The starting design was a nanobody of 113 residues, modelled against a DUF503 domain-containing protein from Clostridia. All structures and binding effects described here were computed, and would need confirming by experiment.

Target sequence: MPFRCFEAAFVIPGAESLKDKRMVVRSVKDRIRSRFNVSVAESADNDKWQRCALCFAVAASDNASAERIKQDIIGFLGSEPRIEVTQIREGT

Starting nanobody sequence: DVQLQASGGGSVQAGGSLRLSCVASQNLYSFYLMGWYRQVPGSQRERVALINRDDPFYAGSVEGRFTISRDNAKNSIYLQMNNLKPEDSAVYYCRALRENAYWGQGTQVTVSS

Computed backbone of the complex, before any changes:
Amino acid sequence: MPFRCFEAAFVIPGAESLKDKRMVVRSVKDRIRSRFNVSVAESADNDKWQRCALCFAVAASDNASAERIKQDIIGFLGSEPRIEVTQIREGT
Amino acid sequence: DVQLQASGGGSVQAGGSLRLSCVASQNLYSFYLMGWYRQVPGSQRERVALINRDDPFYAGSVEGRFTISRDNAKNSIYLQMNNLKPEDSAVYYCRALRENAYWGQGTQVTVSS
């Protein structure tokens, strides 16, 4: 079955505390899960202690559907006013 | 390398229109997301409009007045700005997101009351 694995890194310009950052990240994760059939988790990459990142795993019935879901997730993240996506990394 | 060239800024009276253009040095299909941002001196850069393939998104302050579009044959995105207001005055930047975010040079938009 076709899969799409990727990581989106972003900043939270309006956050004034670690608590603010956690609340935004949790809210974004919850909204992603409610809208998309996707696994989402916070990145464990320790090189980026200041970095906010979510990793995604999409499974679908065909390559076109998996790619569409990936594109829709990226569009959703881009439209989220509380975050600014800065990088997309393809996973294996 | 990724190069973005923004143009079309200028001065206009309130209620007027302008059209911004951004030409990419690469095929637009190579980007996940493209869009327009604006910045007033002393403020943070503000997201104005985005396009994901053909699906647009707008900031609430410009919705109904601005239209983002793309022309894949010309490797270009556009921002049609109608019913311009003095608060729309800013330097406008185009942005493309791939593995990183890439920025064009700014183009000044000035709206007189």
């Amino acid at each position: 079955m076709p899969f799409r694995c990727f990581e989106a890194a972003f900043v939270i310009p309006g956050a004034e505390s670690l608590k603010d950052k956690r609340m935004v990240v949790r809210s974004v994760k919850d909204r992603i899960r409610s809208r998309f059939n996707v696994s989402v988790a916070e990145s464990a990459d320790n090189d980026k202690w200041q970095r906010c990142a979510l990793c995604f795993a999409v499974a679908a019935s065909d390559n076109a559907s998996a790619e569409r879901i990936k594109q829709d997730i990226i569009g959703f993240l881009g439209s989220e006013p509380r975050i600014e996506v800065t990088q997309i990394r393809e996973g294996t | 390398d990724v190069q973005l060239q923004a143009s079309g800024g200028g001065s206009v009276q309130a209620g007027g229109s302008l059209r911004l253009s951004c030409v990419a040095s690469q095929n637009l299909y190579s980007f996940y997301l493209m869009g327009w941002y604006r910045q007033v001196p002393g403020s943070q850069r503000e997201r104005v409009a985005l396009i994901n393939r053909d699906d647009p998104f707008y900031a609430g302050s410009v919705e109904g007045r601005f239209t983002i579009s793309r022309d894949n044959a010309k490797n270009s995105i556009y921002l049609q700005m109608n019913n311009l207001k003095p608060e729309d005055s800013a330097v406008y930047y185009c942005r493309a997101l791939r593995e990183n975010a890439y920025w064009g040079q700014g183009t000044q938009v000035t709206v007189s009351s």

Residues are numbered sequentially along each chain, not by an antibody scheme. The binder sat across a target helix and a neighbouring strand. Its CDR1 residue Tyr32 bridged the two, while Leu50, Asn52, Arg53 and Phe57 of CDR2 faced the helix. CDR3 ran along the strand, with Glu99 and Ala101 making backbone hydrogen bonds to the target's Ile88 and Thr86. The binder's Tyr37, Arg47 and Arg95 converged on the target's Glu84. Each round tested a swap on the best design so far, the incumbent.

## Round 1: L33F

With L33F applied to CDR1, predicted binding stayed roughly flat. Leu33 had only grazed the target's Ile74 and Gly78, whereas the phenyl ring rested against both. The binder's Arg53 gained a hydrogen bond to the target's Gln71, and Asn52 lost its bond to that residue's backbone. Closer packing brought no clear net benefit, and Leu33 stayed.

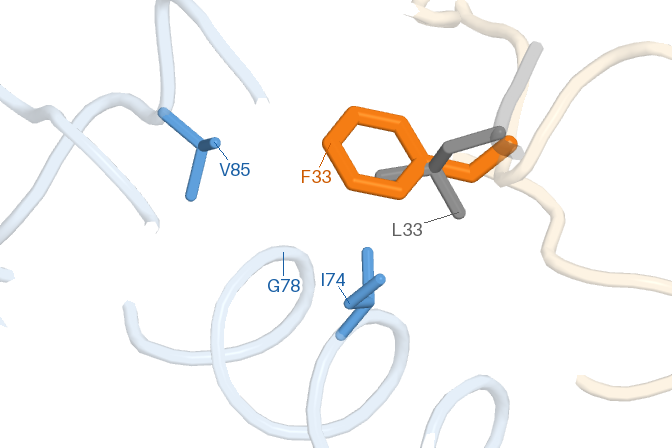
L33F beside target residues Ile74, Gly78 and Val85, with the old side chain gray, the new one orange and the target's residues blue. These views use one predicted model apiece and draw its polar contacts as dashes; the discussion ignores those that don't recur across predictions.

## Round 2: L97F

With L97F adopted in CDR3, the target was predicted to be held far more weakly. Leu97 had lain against the target's Val85, Thr86 and Ile88, but phenylalanine reached only Val85. The binder's Arg95 also lost its hydrogen bond to the Val85 backbone, and Asn52 its contact with the target's Gly75. The rigid ring probably fitted poorly against the strand.

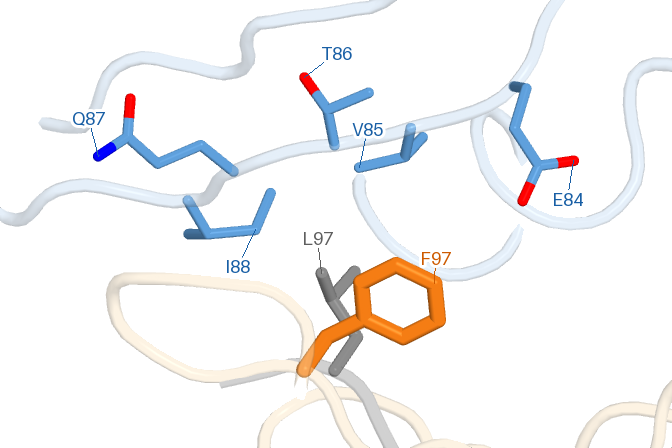
L97F with the target strand from Glu84 to Ile88.

## Round 3: L33Q

When L33Q was assessed, the modelled binder underperformed the incumbent. Glutamine, like leucine, only brushed the target's Ile74 and Gly78. The binder's Arg98 gained a backbone hydrogen bond with the target's Ile88, but Tyr37 lost its hold on the target's Glu84 and Arg47 lost its salt bridge there. A polar amide may have suited this nonpolar patch badly enough to unsettle its neighbours.

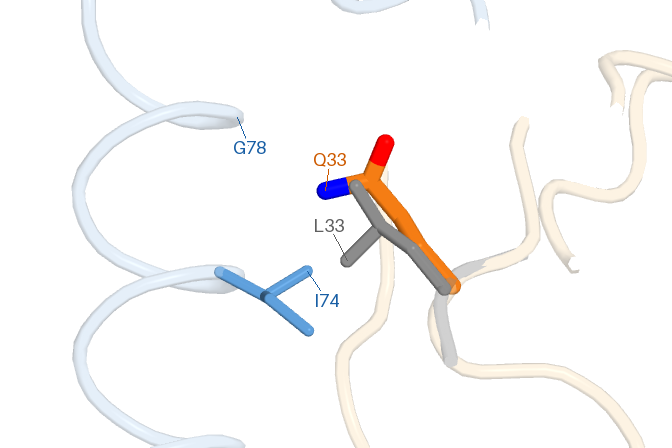
L33Q near the target's Ile74 and Gly78.

## Round 4: L97T

The computed interaction between the target and the L97T variant suffered. Threonine kept the target's Val85 and Thr86 but exchanged Ile88 for Gln87. Among other shifts, the binder's Tyr32 lost its packing with the target's Lys70, and Arg53 gained a salt bridge to the target's Glu67. A shorter, more polar side chain probably covered the strand's hydrophobic residues less well.

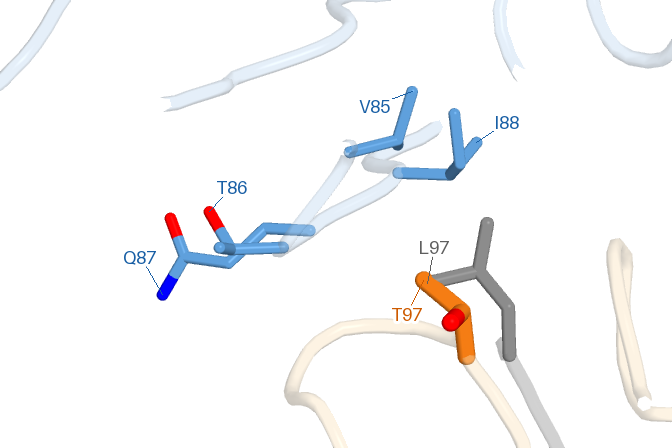
L97T alongside the target's Val85, Thr86, Gln87 and Ile88.

## Round 5: Y32L

Against the incumbent, Y32L likely lost on predicted binding. Tyr32 had touched the target's Lys70, Ile74 and Ile88 and hydrogen-bonded to Glu90, while leucine retained only the isoleucines. The binder's Asn52 also let go of the helix, although Phe57 gained contact with the target's Gly75. Hydrophobicity alone appeared insufficient without tyrosine's reach and hydroxyl.

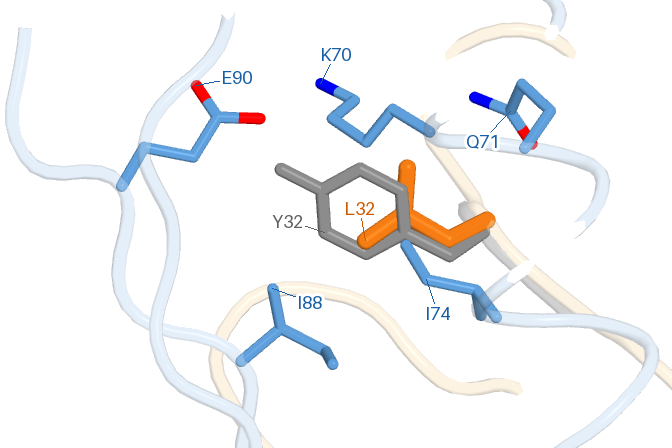
Y32L among the target's Lys70, Gln71, Ile74, Ile88 and Glu90.

## Round 6: L33Y

For the L33Y variant, the modelled interface bound better, and this design became the incumbent. Tyrosine settled against the target's Ile74 and Gly78, which leucine had scarcely reached. The binder's Arg95 added packing with the target's Glu84, while Asn52 lost its contacts with the helix.

Glycine has no side chain, so it leaves a flat stretch of helix that a ring can cover. Yet phenylalanine had covered the same residues and only tied, and the contacts did not explain tyrosine's advantage.

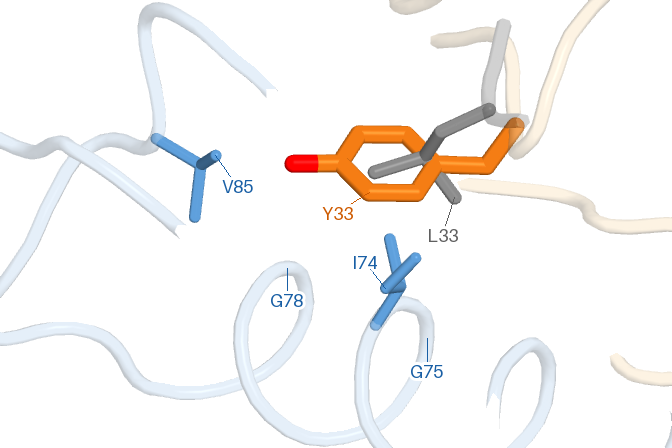
L33Y with the target's Ile74, Gly75, Gly78 and Val85.

## Round 7: N100Q

Applying N100Q to CDR3 left predicted binding about level. In this incumbent, Asn100 only skimmed the target's Thr86 and Gln87, and glutamine did the same. Lengthening the side chain by a methylene found no new partner, so Asn100 was retained.

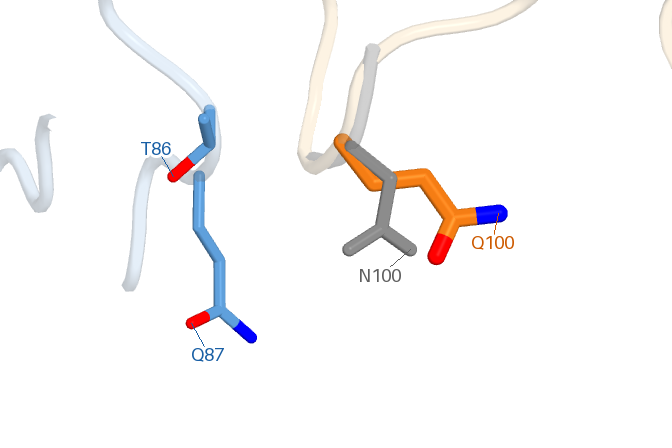
N100Q next to the target's Thr86 and Gln87.

## Round 8: L97M

With L97M in place, the target was expected to be held about equally tightly. Leu97 here touched the target's Val85 and Ile88, whereas methionine lay along Val85, Thr86 and Gln87. Threonine had made those same contacts and done worse, which suggested that a flexible, nonpolar chain of about leucine's size mattered more than the exact partners. Leu97 stayed.

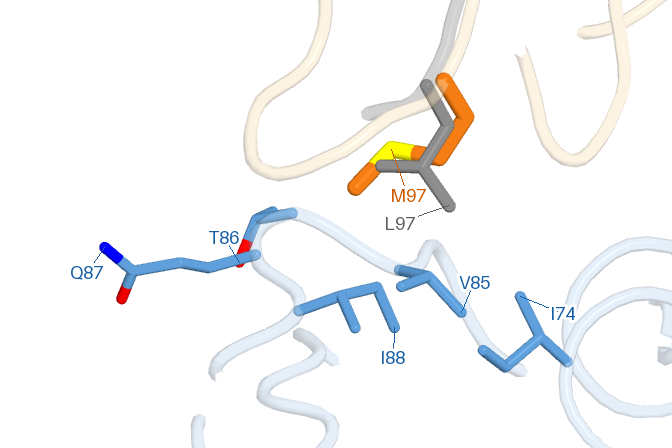
L97M with the target's Ile74 and the strand from Val85 to Ile88.

## Round 9: N52F

On assessment of N52F in CDR2, the binder outperformed the incumbent in predicted binding. Asn52 had been left without a stable target contact, and phenylalanine lay across the target's Gln71, Asp72 and Gly75. The ring probably filled the space over the glycine while resting on the nonpolar stems of the other side chains. The design carrying Tyr33 and Phe52 became the incumbent.

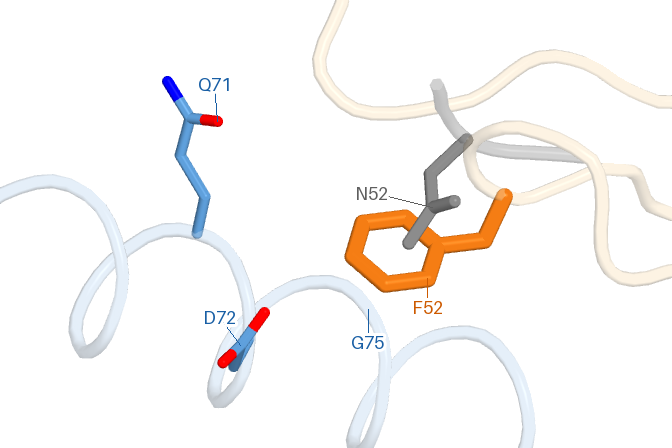
N52F facing the target's Gln71, Asp72 and Gly75.

## Round 10: R95Y

The predicted interaction between the target and the R95Y variant weakened. Tyrosine preserved this CDR3 position's hydrogen bond to the backbone of the target's Val85, but gave up arginine's packing and salt bridge with Glu84. The binder's Tyr37 hydrogen bond and Arg47 salt bridge to Glu84 went too. New packing elsewhere, including binder Gln44 against target Pro13, did not compensate. The positive charge seemed to help organise the whole cluster around the glutamate.

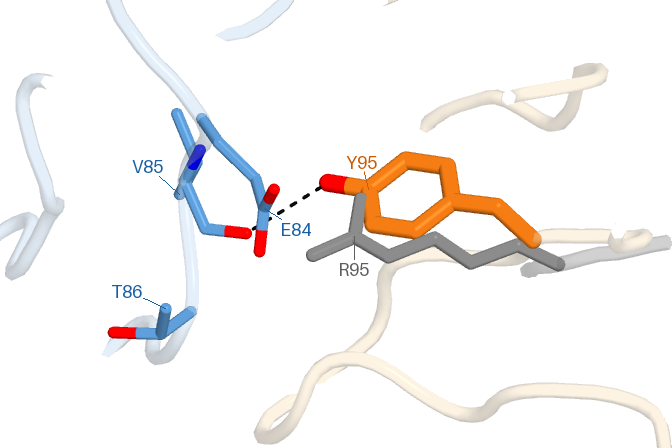
R95Y beside the target's Glu84, Val85 and Thr86.

## Round 11: F52W

Compared with the incumbent, F52W was a likely loss in computed binding. Tryptophan met the same target residues as phenylalanine, namely Gln71, Asp72 and Gly75, so the contacts did not account for the decline. The larger indole may simply have fitted the space less comfortably.

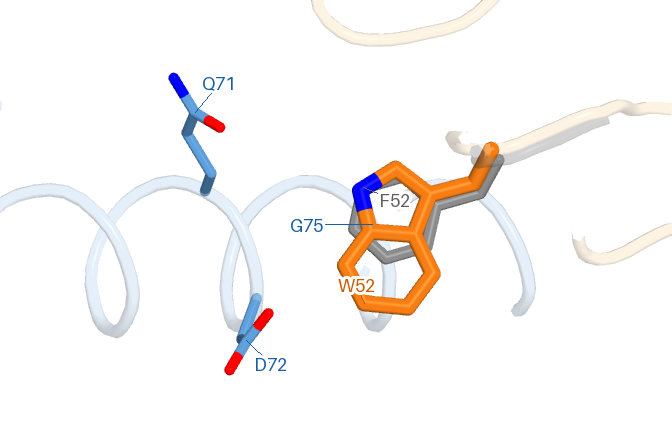
F52W over the target's Gln71, Asp72 and Gly75.

## Round 12: L50W

For the L50W variant, the interface was predicted to bind far worse. Leu50 had rested on the target's Gly78, and tryptophan replaced that packing with a hydrogen bond to the glycine's backbone. At the target's Glu84, the binder lost the Arg47 salt bridge and the Arg95 packing, while its Leu97 shifted from Ile88 to Thr86. The bulky ring probably displaced the surrounding interface.

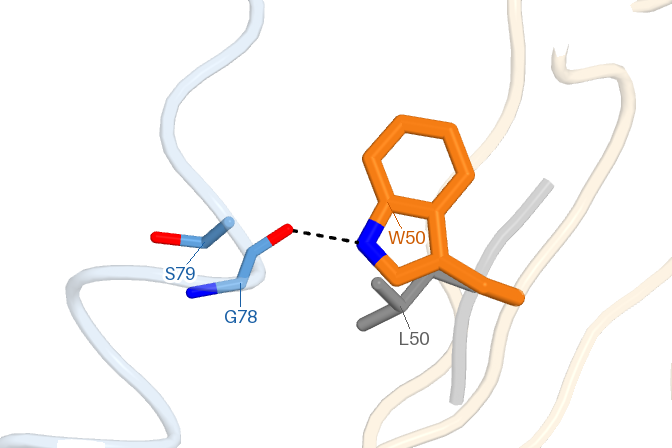
L50W near the target's Gly78 and Ser79.

## Round 13: N100L

When N100L was applied, computed binding hardly moved. In the current incumbent, Asn100 hydrogen-bonded to the target's Gln87, and leucine made a nonpolar contact with that residue instead. Either kind of interaction appeared acceptable, and the swap was not carried forward.

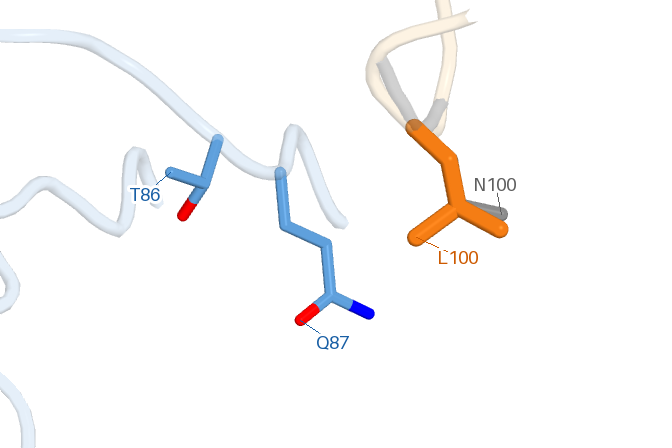
N100L beside the target's Thr86 and Gln87.

## Round 14: N100Q

With N100Q tried again, now in the presence of Phe52, the modelled hold on the target was about as tight as the incumbent's. Glutamine gave up asparagine's hydrogen bond to the target's Gln87 and made only glancing contact with it and Thr86. That bond therefore seemed to contribute little, though Asn100 remained.

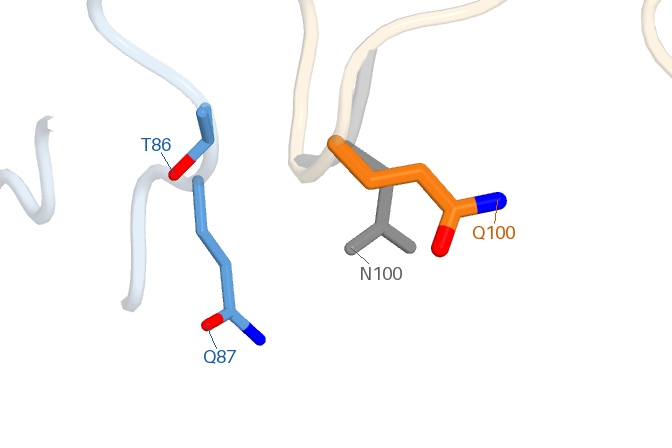
N100Q in the Phe52 design, with the target's Thr86 and Gln87.

## Round 15: L50Q

Assessed with L50Q, the binder fell short of the incumbent's predicted binding. Glutamine, like tryptophan, traded packing against the target's Gly78 for a hydrogen bond to its backbone. The binder's Tyr33 gained hydrogen bonds to the helix backbone and contact with the target's Val85, but Tyr32 lost the target's Lys70 and Gln71. Both swaps at position 50 suggested that a compact nonpolar contact was worth more there than a polar bond.

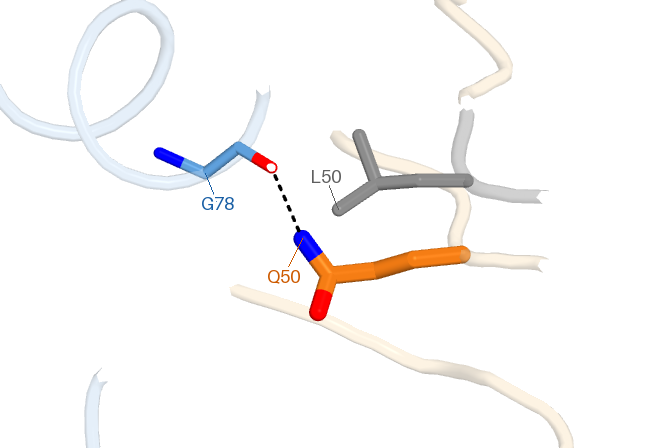
L50Q next to the target's Gly78.

## Round 16: Y32H

The modelled interaction with the target suffered in the Y32H variant. Tyr32 by now hydrogen-bonded to the target's Lys70 and Glu90 and lay against Lys70, Gln71, Ile74 and Ile88. Histidine kept the isoleucines and formed a hydrogen bond to Gln71, but reached neither charged residue. Like leucine, it was probably too short to link helix and strand as fully.

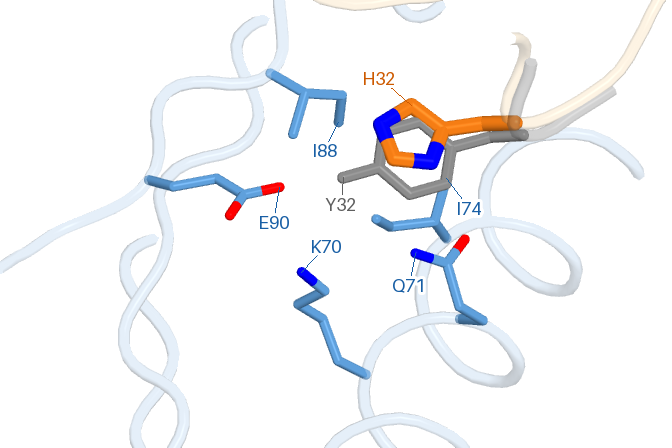
Y32H surrounded by the target's Lys70, Gln71, Ile74, Ile88 and Glu90.

## Round 17: Y33Q

Against the incumbent, Y33Q likely lost heavily on predicted binding. The ring's packing with the target's Ile74 and Gly78 gave way to a hydrogen bond to the Ile74 backbone. As in round 3, the binder's Tyr37 contacts and Arg47 salt bridge with the target's Glu84 disappeared. The repeat suggested that glutamine here both left the helix poorly covered and disturbed the nearby polar cluster.

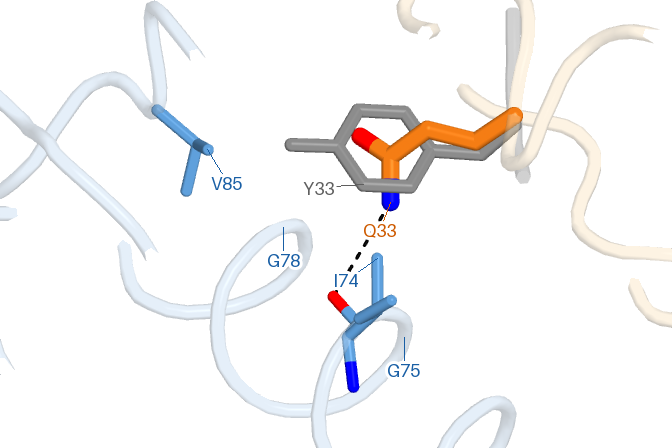
Y33Q with the target's Ile74, Gly75, Gly78 and Val85.

## Round 18: F52S

For the F52S variant, the computed interface bound worse. Serine kept no lasting contact with the target, abandoning Gln71, Asp72 and Gly75. The binder's Arg53 came to lie against the target's Arg68, and its Asp54 approached the target's Asp72, both pairings of like charge. As with asparagine, a small polar side chain apparently left this part of the helix uncovered.

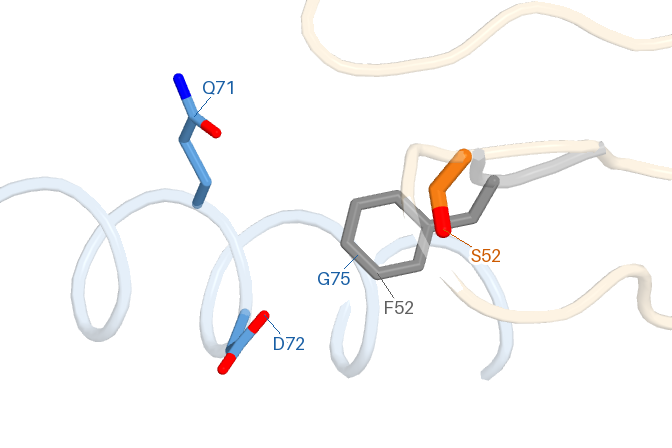
F52S opposite the target's Gln71, Asp72 and Gly75.

## The final design

The best design overall was the one reached in round 9, carrying L33Y and N52F. It was predicted to bind far better than the starting design, and its interface was modelled with confidence.

Final nanobody sequence: DVQLQASGGGSVQAGGSLRLSCVASQNLYSFYYMGWYRQVPGSQRERVALIFRDDPFYAGSVEGRFTISRDNAKNSIYLQMNNLKPEDSAVYYCRALRENAYWGQGTQVTVSS

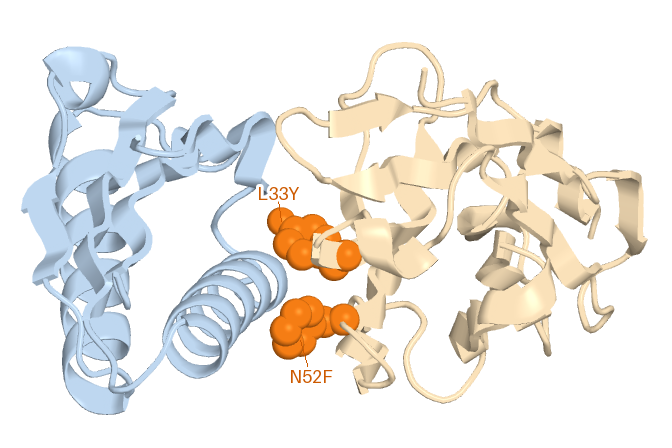
The whole final complex, with the target pale blue, the binder pale orange and the side chains that differ from the start shown as orange spheres.

## What the target favored

The predictions favored aromatic rings over the target's helix around Gly75 and Gly78. At binder position 33, tyrosine did best against Ile74 and Gly78. At position 52, phenylalanine suited Gln71, Asp72 and Gly75 better than either tryptophan or small polar residues. Position 32 called for tyrosine, which covered the target's Ile74 and Ile88 while reaching Lys70 and Glu90.

Medium-sized nonpolar side chains were preferred at binder positions 50 and 97: leucine against the target's Gly78, and leucine or methionine against the strand at Val85. The models also favored keeping the binder's Tyr37, Arg47 and Arg95 around the target's Glu84, since every swap that broke the Arg47 salt bridge fared worse. Position 100 tolerated asparagine, glutamine and leucine alike.

The predictions argued against large rings at positions 50 and 97, polar replacements at 33, 50, 52 and 97 that sacrificed packing, shorter side chains at 32, and loss of the positive charge at 95.